# Shaping a minibinder against 8-amino-7-oxononanoate synthase

An arginine reaches out from a strand of the target, 8-amino-7-oxononanoate synthase from Betaproteobacteria, toward a 90-residue minibinder. Around it lie more arginines, hydrophobic side chains and proline-bearing loops. All structures and outcomes here are computed predictions, and no binding has been measured.

Target sequence: MACALLASLKLIENGDARREHLRRLTAQLRDGLTDTRWKLLPSPTAIQPVIIGDNFEVLRVADALYQRGLWVPAIRPPTVPKGSARLRVSLTAAHSPAQVTALIDALRDLA

Starting binder: GVDKAKFKADFAKAYAKADKAKTYSEKAKIFVDMFKKNGFNVDGNYSDAKDYKKPPKEVAMDVMDQVIIANHEDEPLQEALEDVYINYLQ

Predicted complex (target, then binder):
Amino acid sequence: MACALLASLKLIENGDARREHLRRLTAQLRDGLTDTRWKLLPSPTAIQPVIIGDNFEVLRVADALYQRGLWVPAIRPPTVPKGSARLRVSLTAAHSPAQVTALIDALRDLA
Amino acid sequence: GVDKAKFKADFAKAYAKADKAKTYSEKAKIFVDMFKKNGFNVDGNYSDAKDYKKPPKEVAMDVMDQVIIANHEDEPLQEALEDVYINYLQ
């Protein structure tokens, strides 16, 4: 209830604090995965595509994340080119560094 | 550059139009055309072999995912994309 009302108030627009929070979470995610086999596409925004490549592997990874309570969509052809199946990590202002850490840890375990 | 106010208005119109469209490919074309009109490079294949029904929010995210990548070195364009994400797509 309160989260939905807060999201509506975002229409006011000079949400520099929300942008800064999203930038910090994005940097955290990218830094935490830099030394893994997961390829992060060059996105400077809160939408972070994580390339898995193989269609079956992206589904296994998405399912493994789901079993850990992490809901990350798998995006596959034809929307994206063959061989570039990926997870779409969409960070929001409501996420916390602890939640990003949990995702990083899970992806590192599955690498 | 991008005219951020015009882009936001165009995005809102595209979203409303996509909400009325029936198919994934129709929704995707609406967003692709809107991004191109606003100066973004748009990559990706949005043709519909099965034509899934997806909400306009999800289709916009599919297209935006590719637009972010294709325009990653253009800071004004990325700021405009983030504005739309924060205001309409979270």

Each step makes changes to the parent, the best binder so far, and is compared with it.

## Step 1

Q: Binder Asp83, on helix 4, forms a salt bridge with target Arg19. What does D83R do?

A: The variant is inferior by the score, and the model cannot place it with confidence. Arginine facing arginine probably turns attraction into repulsion. Asp83 stays.

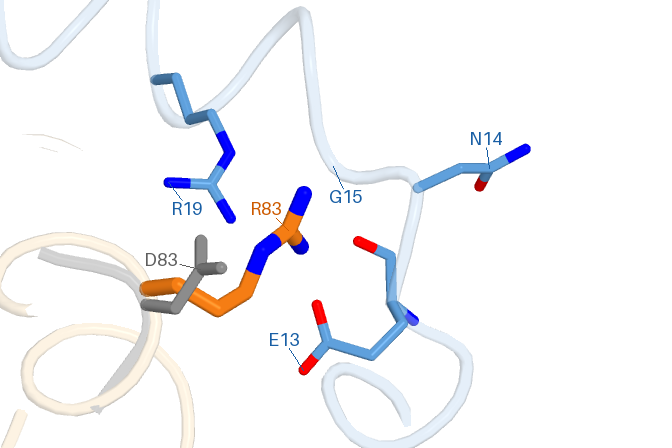
D83R, laid onto the parent's pose near target Arg19, with the old side chain gray, the new one orange and target residues blue. Here and below, any dashes link polar atoms that lie close in one sampled model; the discussion ignores those that don't recur across predictions.

## Step 2

Q: Binder Ile69, on helix 3, rests against target Leu41 and Pro49. Tyr85, on helix 4, contacts target Ala46 and Ile47 and hydrogen-bonds to the Leu91 backbone. How does I69Q/Y85F fare?

A: It comes out about level in the prediction. Its pose is uncertain, so the tie says little about the polar glutamine or the missing hydroxyl. Neither change is kept.

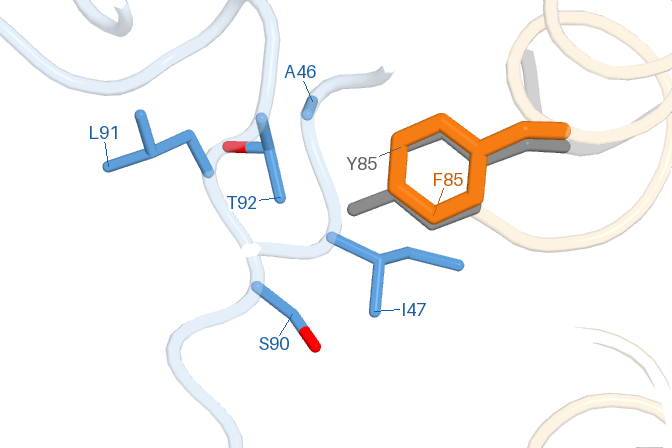
Y85F beside target Ala46, Ile47 and Leu91.

## Step 3

Q: In the binder's loops, His72 touches target Pro42, while Gln90 meets target Thr92 and hydrogen-bonds to the Ala93 backbone. What follows from H72R/Q90W?

A: The pair is predicted to destabilize the complex and yields no reliable pose. Added positive charge or tryptophan's bulk could be responsible. The parent stands.

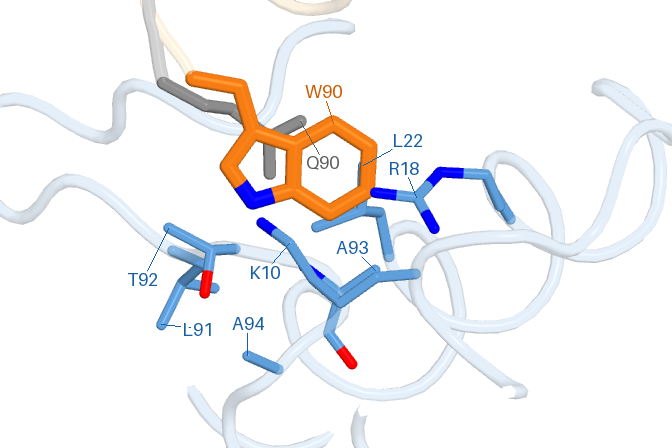
Q90W near target Thr92 and Ala93.

## Step 4

Q: What happens with I69Y alone, at the binder position touching target Leu41 and Pro49?

A: The score is essentially unchanged. Tyrosine keeps Leu41, but both it and binder Asp65 lose touch with Pro49. The ring seems tolerated without offering an advantage, and Ile69 remains.

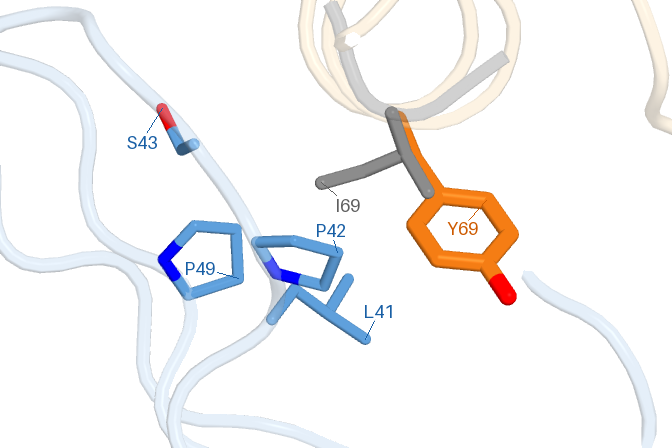
I69Y with target Leu41 and Pro49.

## Step 5

Q: Binder Tyr46, in a loop, grazes target Thr79. Asp65, on helix 3, touches target Pro49 and pairs with Arg86. What is the effect of Y46V/D65E?

A: This variant comes out far ahead in the prediction and becomes the parent. Val46 has no lasting target contact. Glu65 lies against target Ile47, Pro49 and Arg88 and forms salt bridges with both Arg86 and Arg88. Elsewhere, binder Glu82 gains packing on target Arg19, while binder Met61 and Met64 lose target Arg88 and Ile47, respectively.

Glutamate's extra methylene plausibly lets the acid reach both arginines while adding nonpolar contact, though Val46 may share the credit.

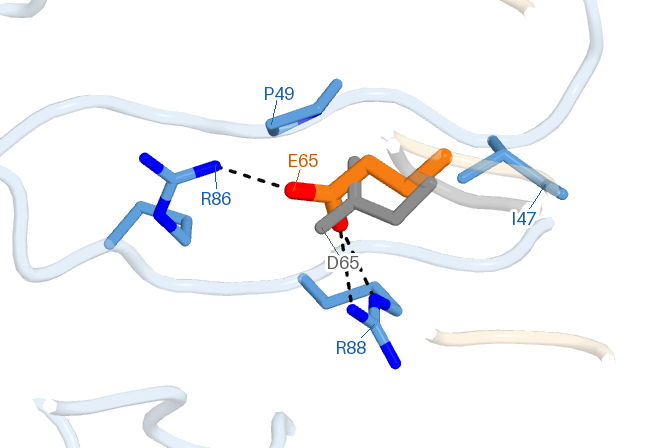
D65E among target Ile47, Pro49, Arg86 and Arg88.

## Step 6

Q: Binder Ile68, on helix 3, now contacts target Ser43, Thr45 and Ile47. Glu79, on helix 4, only brushes target Arg19 and Arg23. Does I68M/E79Q matter?

A: Predicted stability hardly moves. Met68 keeps Thr45 and Ile47 but gives up Ser43, and Gln79 settles against Arg19. Small gains and losses may cancel, and neither change is adopted.

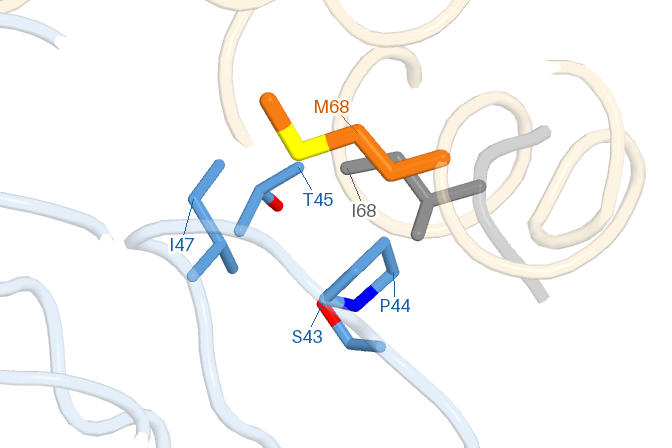
I68M beside target Ser43, Thr45 and Ile47.

## Step 7

Q: On binder helix 3, Met64 skims target Ile47, and Ile69 now sits against target Leu41, Pro42 and Ser43. How does M64A/I69L compare?

A: It falls behind in the prediction and is dropped. Ala64 makes no consistent contact, while Leu69 keeps isoleucine's partners. The contacts do not clearly explain the loss.

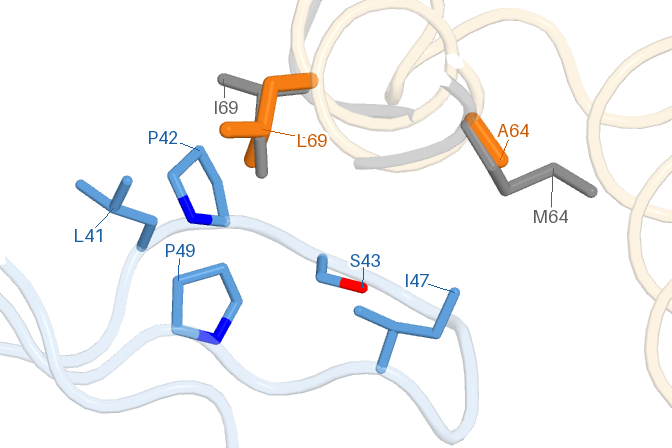
M64A/I69L near target Leu41, Pro42, Ser43 and Ile47.

## Step 8

Q: With binder Ile69 covering target Leu41, Pro42 and Ser43, what does I69T bring?

A: By the score, it is inferior. Threonine touches only Leu41, and binder Glu82 stops packing against target Arg19. Reduced coverage of the loop may matter in this parent, although tyrosine's similarly limited contact was tolerated in the earlier one. Ile69 is retained.

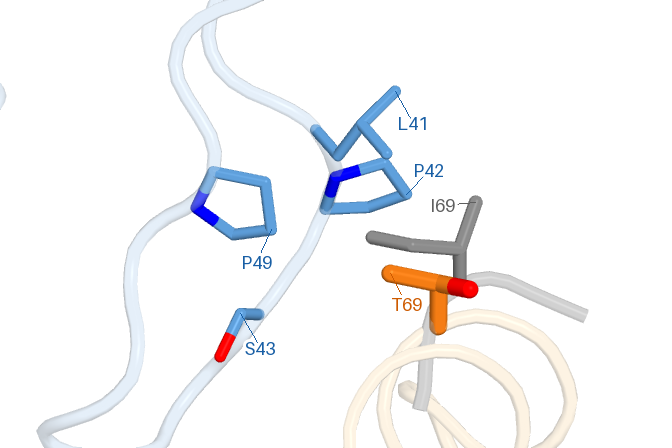
I69T beside target Leu41, Pro42 and Ser43.

## Step 9

Q: Binder Glu65 contacts target Ile47 and Pro49 and bridges Arg86 and Arg88. What comes of E65G?

A: The change is predicted to destabilize the complex severely, and no dependable pose emerges. Glycine removes both the charge and the packing surface, and may also loosen helix 3. Glu65 stays.

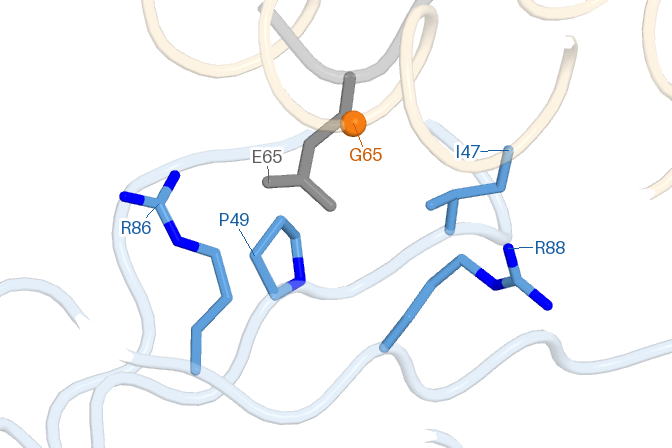
E65G with target Ile47, Pro49, Arg86 and Arg88.

## Step 10

Q: Binder Asn41 lies in a loop without regular target contact. How does N41D perform?

A: It roughly ties with the parent by the score. Asp41 also stays clear of the target, probably too distant for its charge to help. Packing shifts elsewhere bring no net benefit, and the change is not kept.

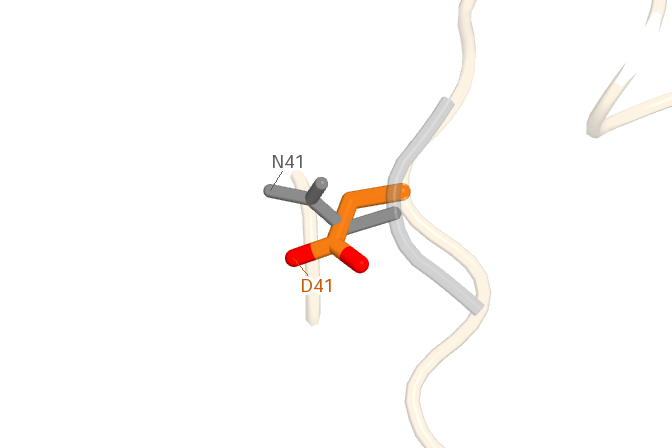
N41D, with no target residue close enough to be drawn.

## Step 11

Q: Binder Ala49, also in a loop, has no persistent contact with the target. What does A49V do?

A: It is predicted to stabilize the complex and is carried into the new parent. Val49 reaches target Pro78. Binder Tyr24 and Tyr52 gain packing against target Thr79, while binder Asp62 loses it. Valine's added methyl groups probably give the proline ring a nonpolar partner that alanine is too short to supply.

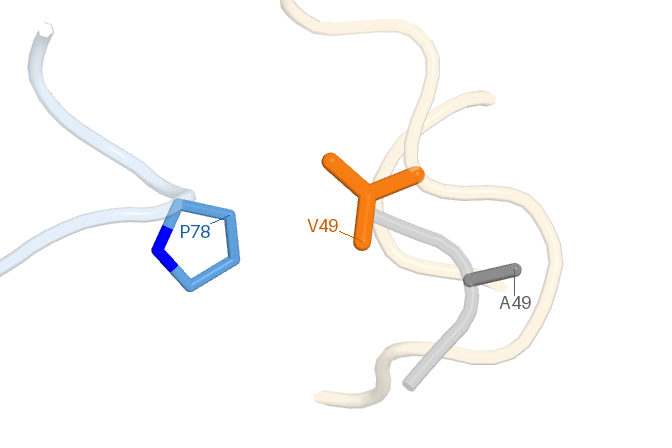
A49V next to target Pro78.

## Step 12

Q: Neither Asp43 nor Lys53, both binder loop residues, holds a contact with the target. What is the result of D43E/K53E?

A: The pair is inferior by the score and is set aside. Neither glutamate engages the target, yet binder Tyr52 loses target Pro78, and binder Glu75 loses a salt bridge to target Arg23. Any effect appears indirect, perhaps through the loop's shape.

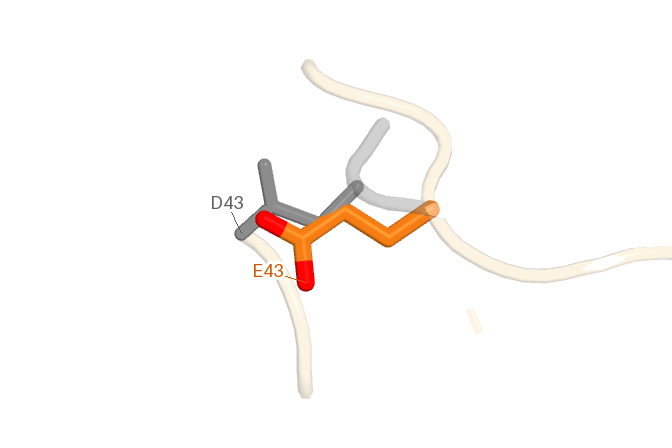
D43E, with no target residue within drawing range.

## Step 13

Q: Binder Met61, on helix 3, leans on target Ile47. Glu82, on helix 4, touches target Thr45 and forms salt bridges with Arg19 and Arg23. Where does M61V/E82Y land?

A: It lands far behind in the prediction. Val61 touches target Arg88 instead of Ile47, and Tyr82 contacts target Leu22, Arg23 and Thr45 without the salt bridges. Binder Glu79 replaces Glu75 as a partner for Arg23. Lost charge pairing is a likely cost, though Val61 may contribute. The parent is unchanged.

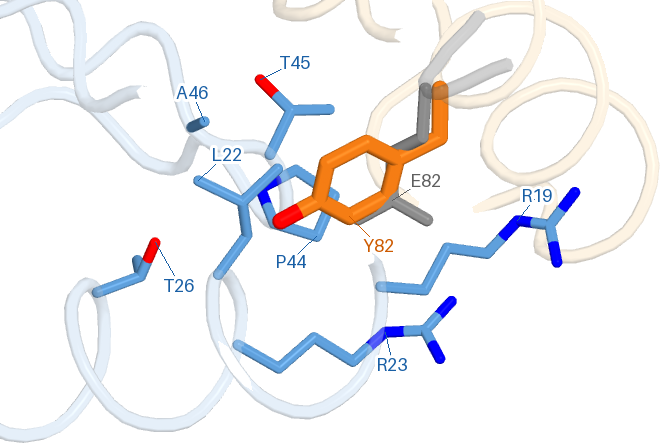
E82Y among target Arg19, Leu22, Arg23 and Thr45.

## Step 14

Q: Binder Ile69 spans target Leu41, Pro42 and Ser43, and binder Asp83 pairs with target Arg19. What about I69F/D83S?

A: A large destabilization is predicted, so both are discarded. Phe69 retains only Pro42, and Ser83 falls out of contact. Since tyrosine at 69 was tolerated earlier and arginine at 83 was not, the missing acid is a reasonable suspect, but this pair cannot settle it.

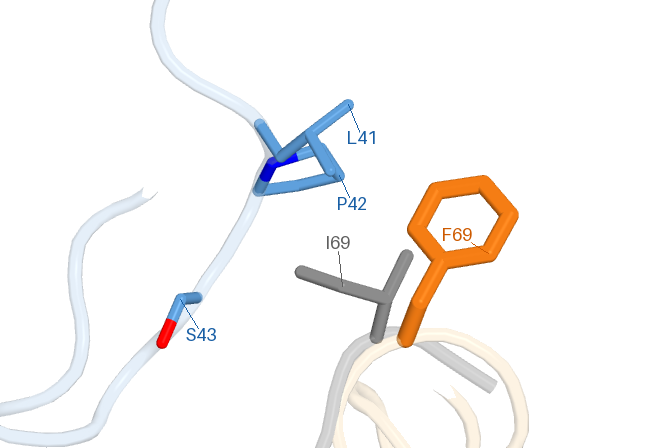
I69F beside target Leu41, Pro42 and Ser43.

## Step 15

Q: Binder Val49 touches target Pro78, and binder Glu65 meets target Ile47, Pro49, Arg86 and Arg88. How does V49L/E65D turn out?

A: It is far inferior by the score. Leu49 still touches Pro78, but binder Tyr52 no longer does. Asp65 keeps both salt bridges yet loses Ile47 and Pro49. This suggests that glutamate offers packing as well as charge, although the larger leucine may also disturb its loop. Val49 and Glu65 remain.

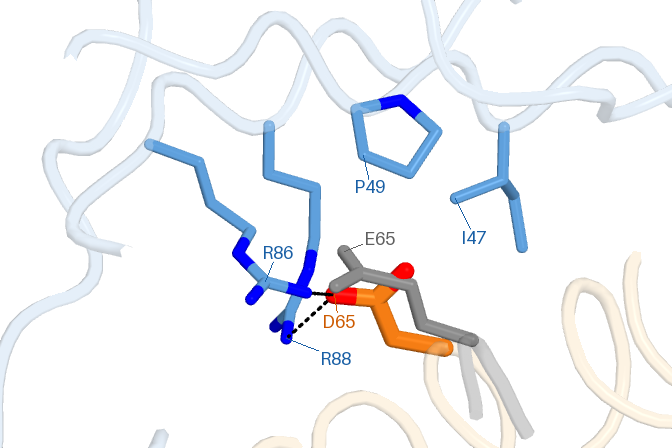
E65D among target Ile47, Pro49, Arg86 and Arg88.

## Step 16

Q: Binder His72 rests on target Pro42, while binder Glu82 touches target Thr45 and bridges Arg19 and Arg23. What does H72A/E82L yield?

A: The variant comes out far behind in the prediction and is not kept. Ala72 only grazes target Pro42 and Pro44. Leu82 lies against Arg19 but cannot pair with its charge, and binder Glu75 loses its bridge to Arg23. As in step 13, losing the acid probably hurts, though again a second change shares the result.

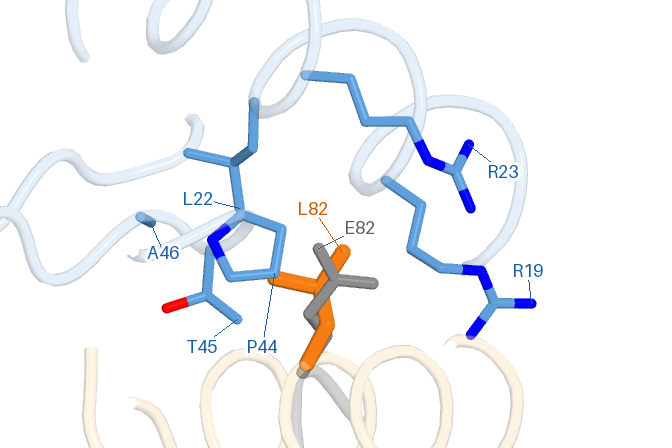
E82L near target Arg19, Arg23 and Thr45.

## Step 17

Q: Binder Tyr52, in a loop, covers target Pro78 and Thr79. Binder Glu65 packs against target Ile47 and Pro49 and pairs with Arg86 and Arg88. What is the effect of Y52L/E65L?

A: Together they are predicted to destabilize the complex greatly. Leu52 loses hold of the target, and binder Ser47 loses its hydrogen bond to the target Pro78 backbone. Leu65 preserves the packing but has no salt bridges, although binder Glu58 picks up target Arg88. Packing alone may be insufficient at 65, but the loop's losses could matter too. The parent stands.

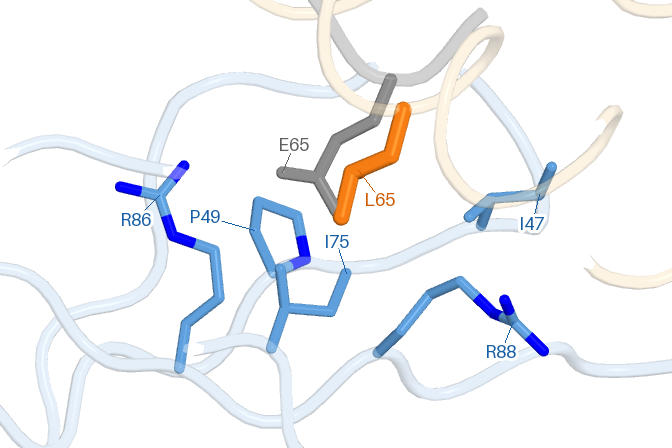
E65L among target Ile47, Pro49, Arg86 and Arg88.

## Step 18

Q: Binder Asp62, on helix 3, forms a salt bridge with target Arg88. How does D62Q compare?

A: The parent is superior by the score and is retained. Gln62 hydrogen-bonds to Arg88, and binder Tyr52 slips off target Thr79. A neutral amide seems a poorer partner for this arginine than a carboxylate.

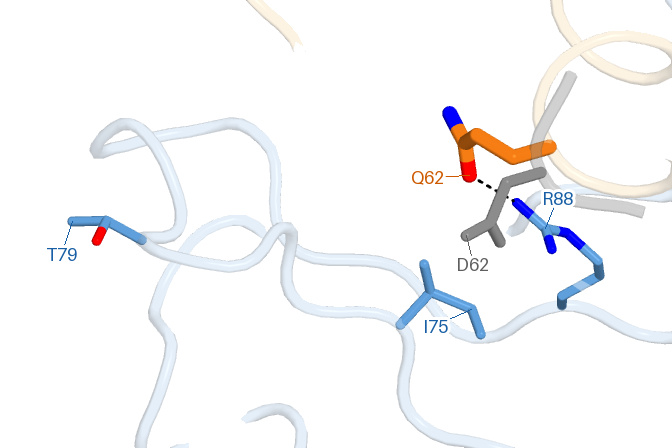
D62Q near target Thr79 and Arg88.

## Step 19

Q: Binder Asn87, on helix 4, lightly touches target Arg18. What does N87E do?

A: The prediction shows no appreciable difference. Glu87 forms no sustained contact, so simply placing an acid near an arginine appears insufficient. Asn87 stays.

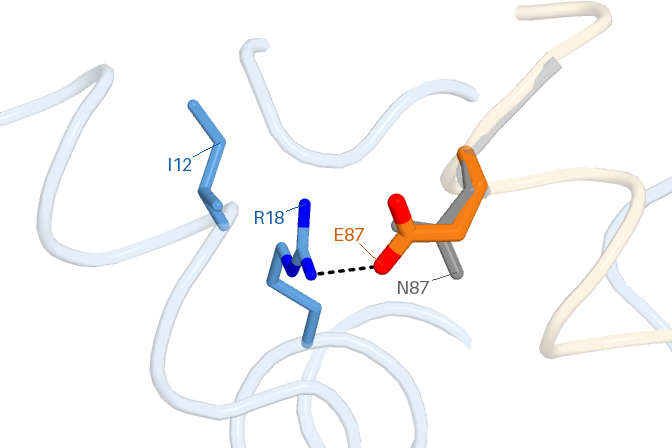
N87E near target Ile12 and Arg18.

## The resulting design

The best design is the one from step 11, carrying Y46V/A49V/D65E. It is far superior to the start by the score, and its interface is predicted with confidence.

Final binder: GVDKAKFKADFAKAYAKADKAKTYSEKAKIFVDMFKKNGFNVDGNVSDVKDYKKPPKEVAMDVMEQVIIANHEDEPLQEALEDVYINYLQ

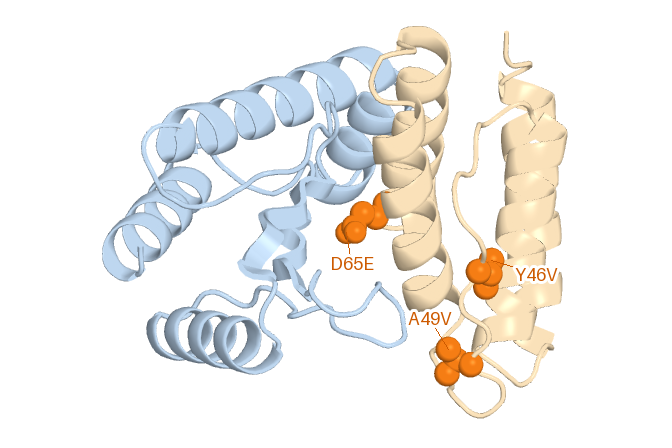
The final complex, with the target pale blue, the binder pale orange and the side chains that differ from the start as orange spheres.

## What the target wants

The predictions favor acids that reach the target's arginines. Binder Glu65 is central, pairing with target Arg86 and Arg88 while packing against Ile47 and Pro49, and binder Asp62 gives Arg88 another charged partner. On helix 4, binder Glu75, Glu82 and Asp83 meet target Arg19 and Arg23. Single changes support the acids at 62, 65 and 83, whereas the evidence at 82 comes from paired changes.

Between and beside these charges, the models favor close nonpolar packing. Binder Met61, Ile68 and Tyr85 surround target Ile47, binder Ile69 covers the target loop from Leu41 to Ser43, and binder Ile86 meets target Leu22. Binder Val49 and Tyr52 cover target Pro78, with valine preferred to alanine at 49. Binder Ser47, Tyr85 and Gln90 add hydrogen bonds to the target's backbone, though none is tested alone.

The predictions argue against neutralizing or reversing the acids at 62, 65, 82 and 83, shortening Glu65, or shrinking Ile69 to threonine. Extra acids that find no partner bring no predicted gain.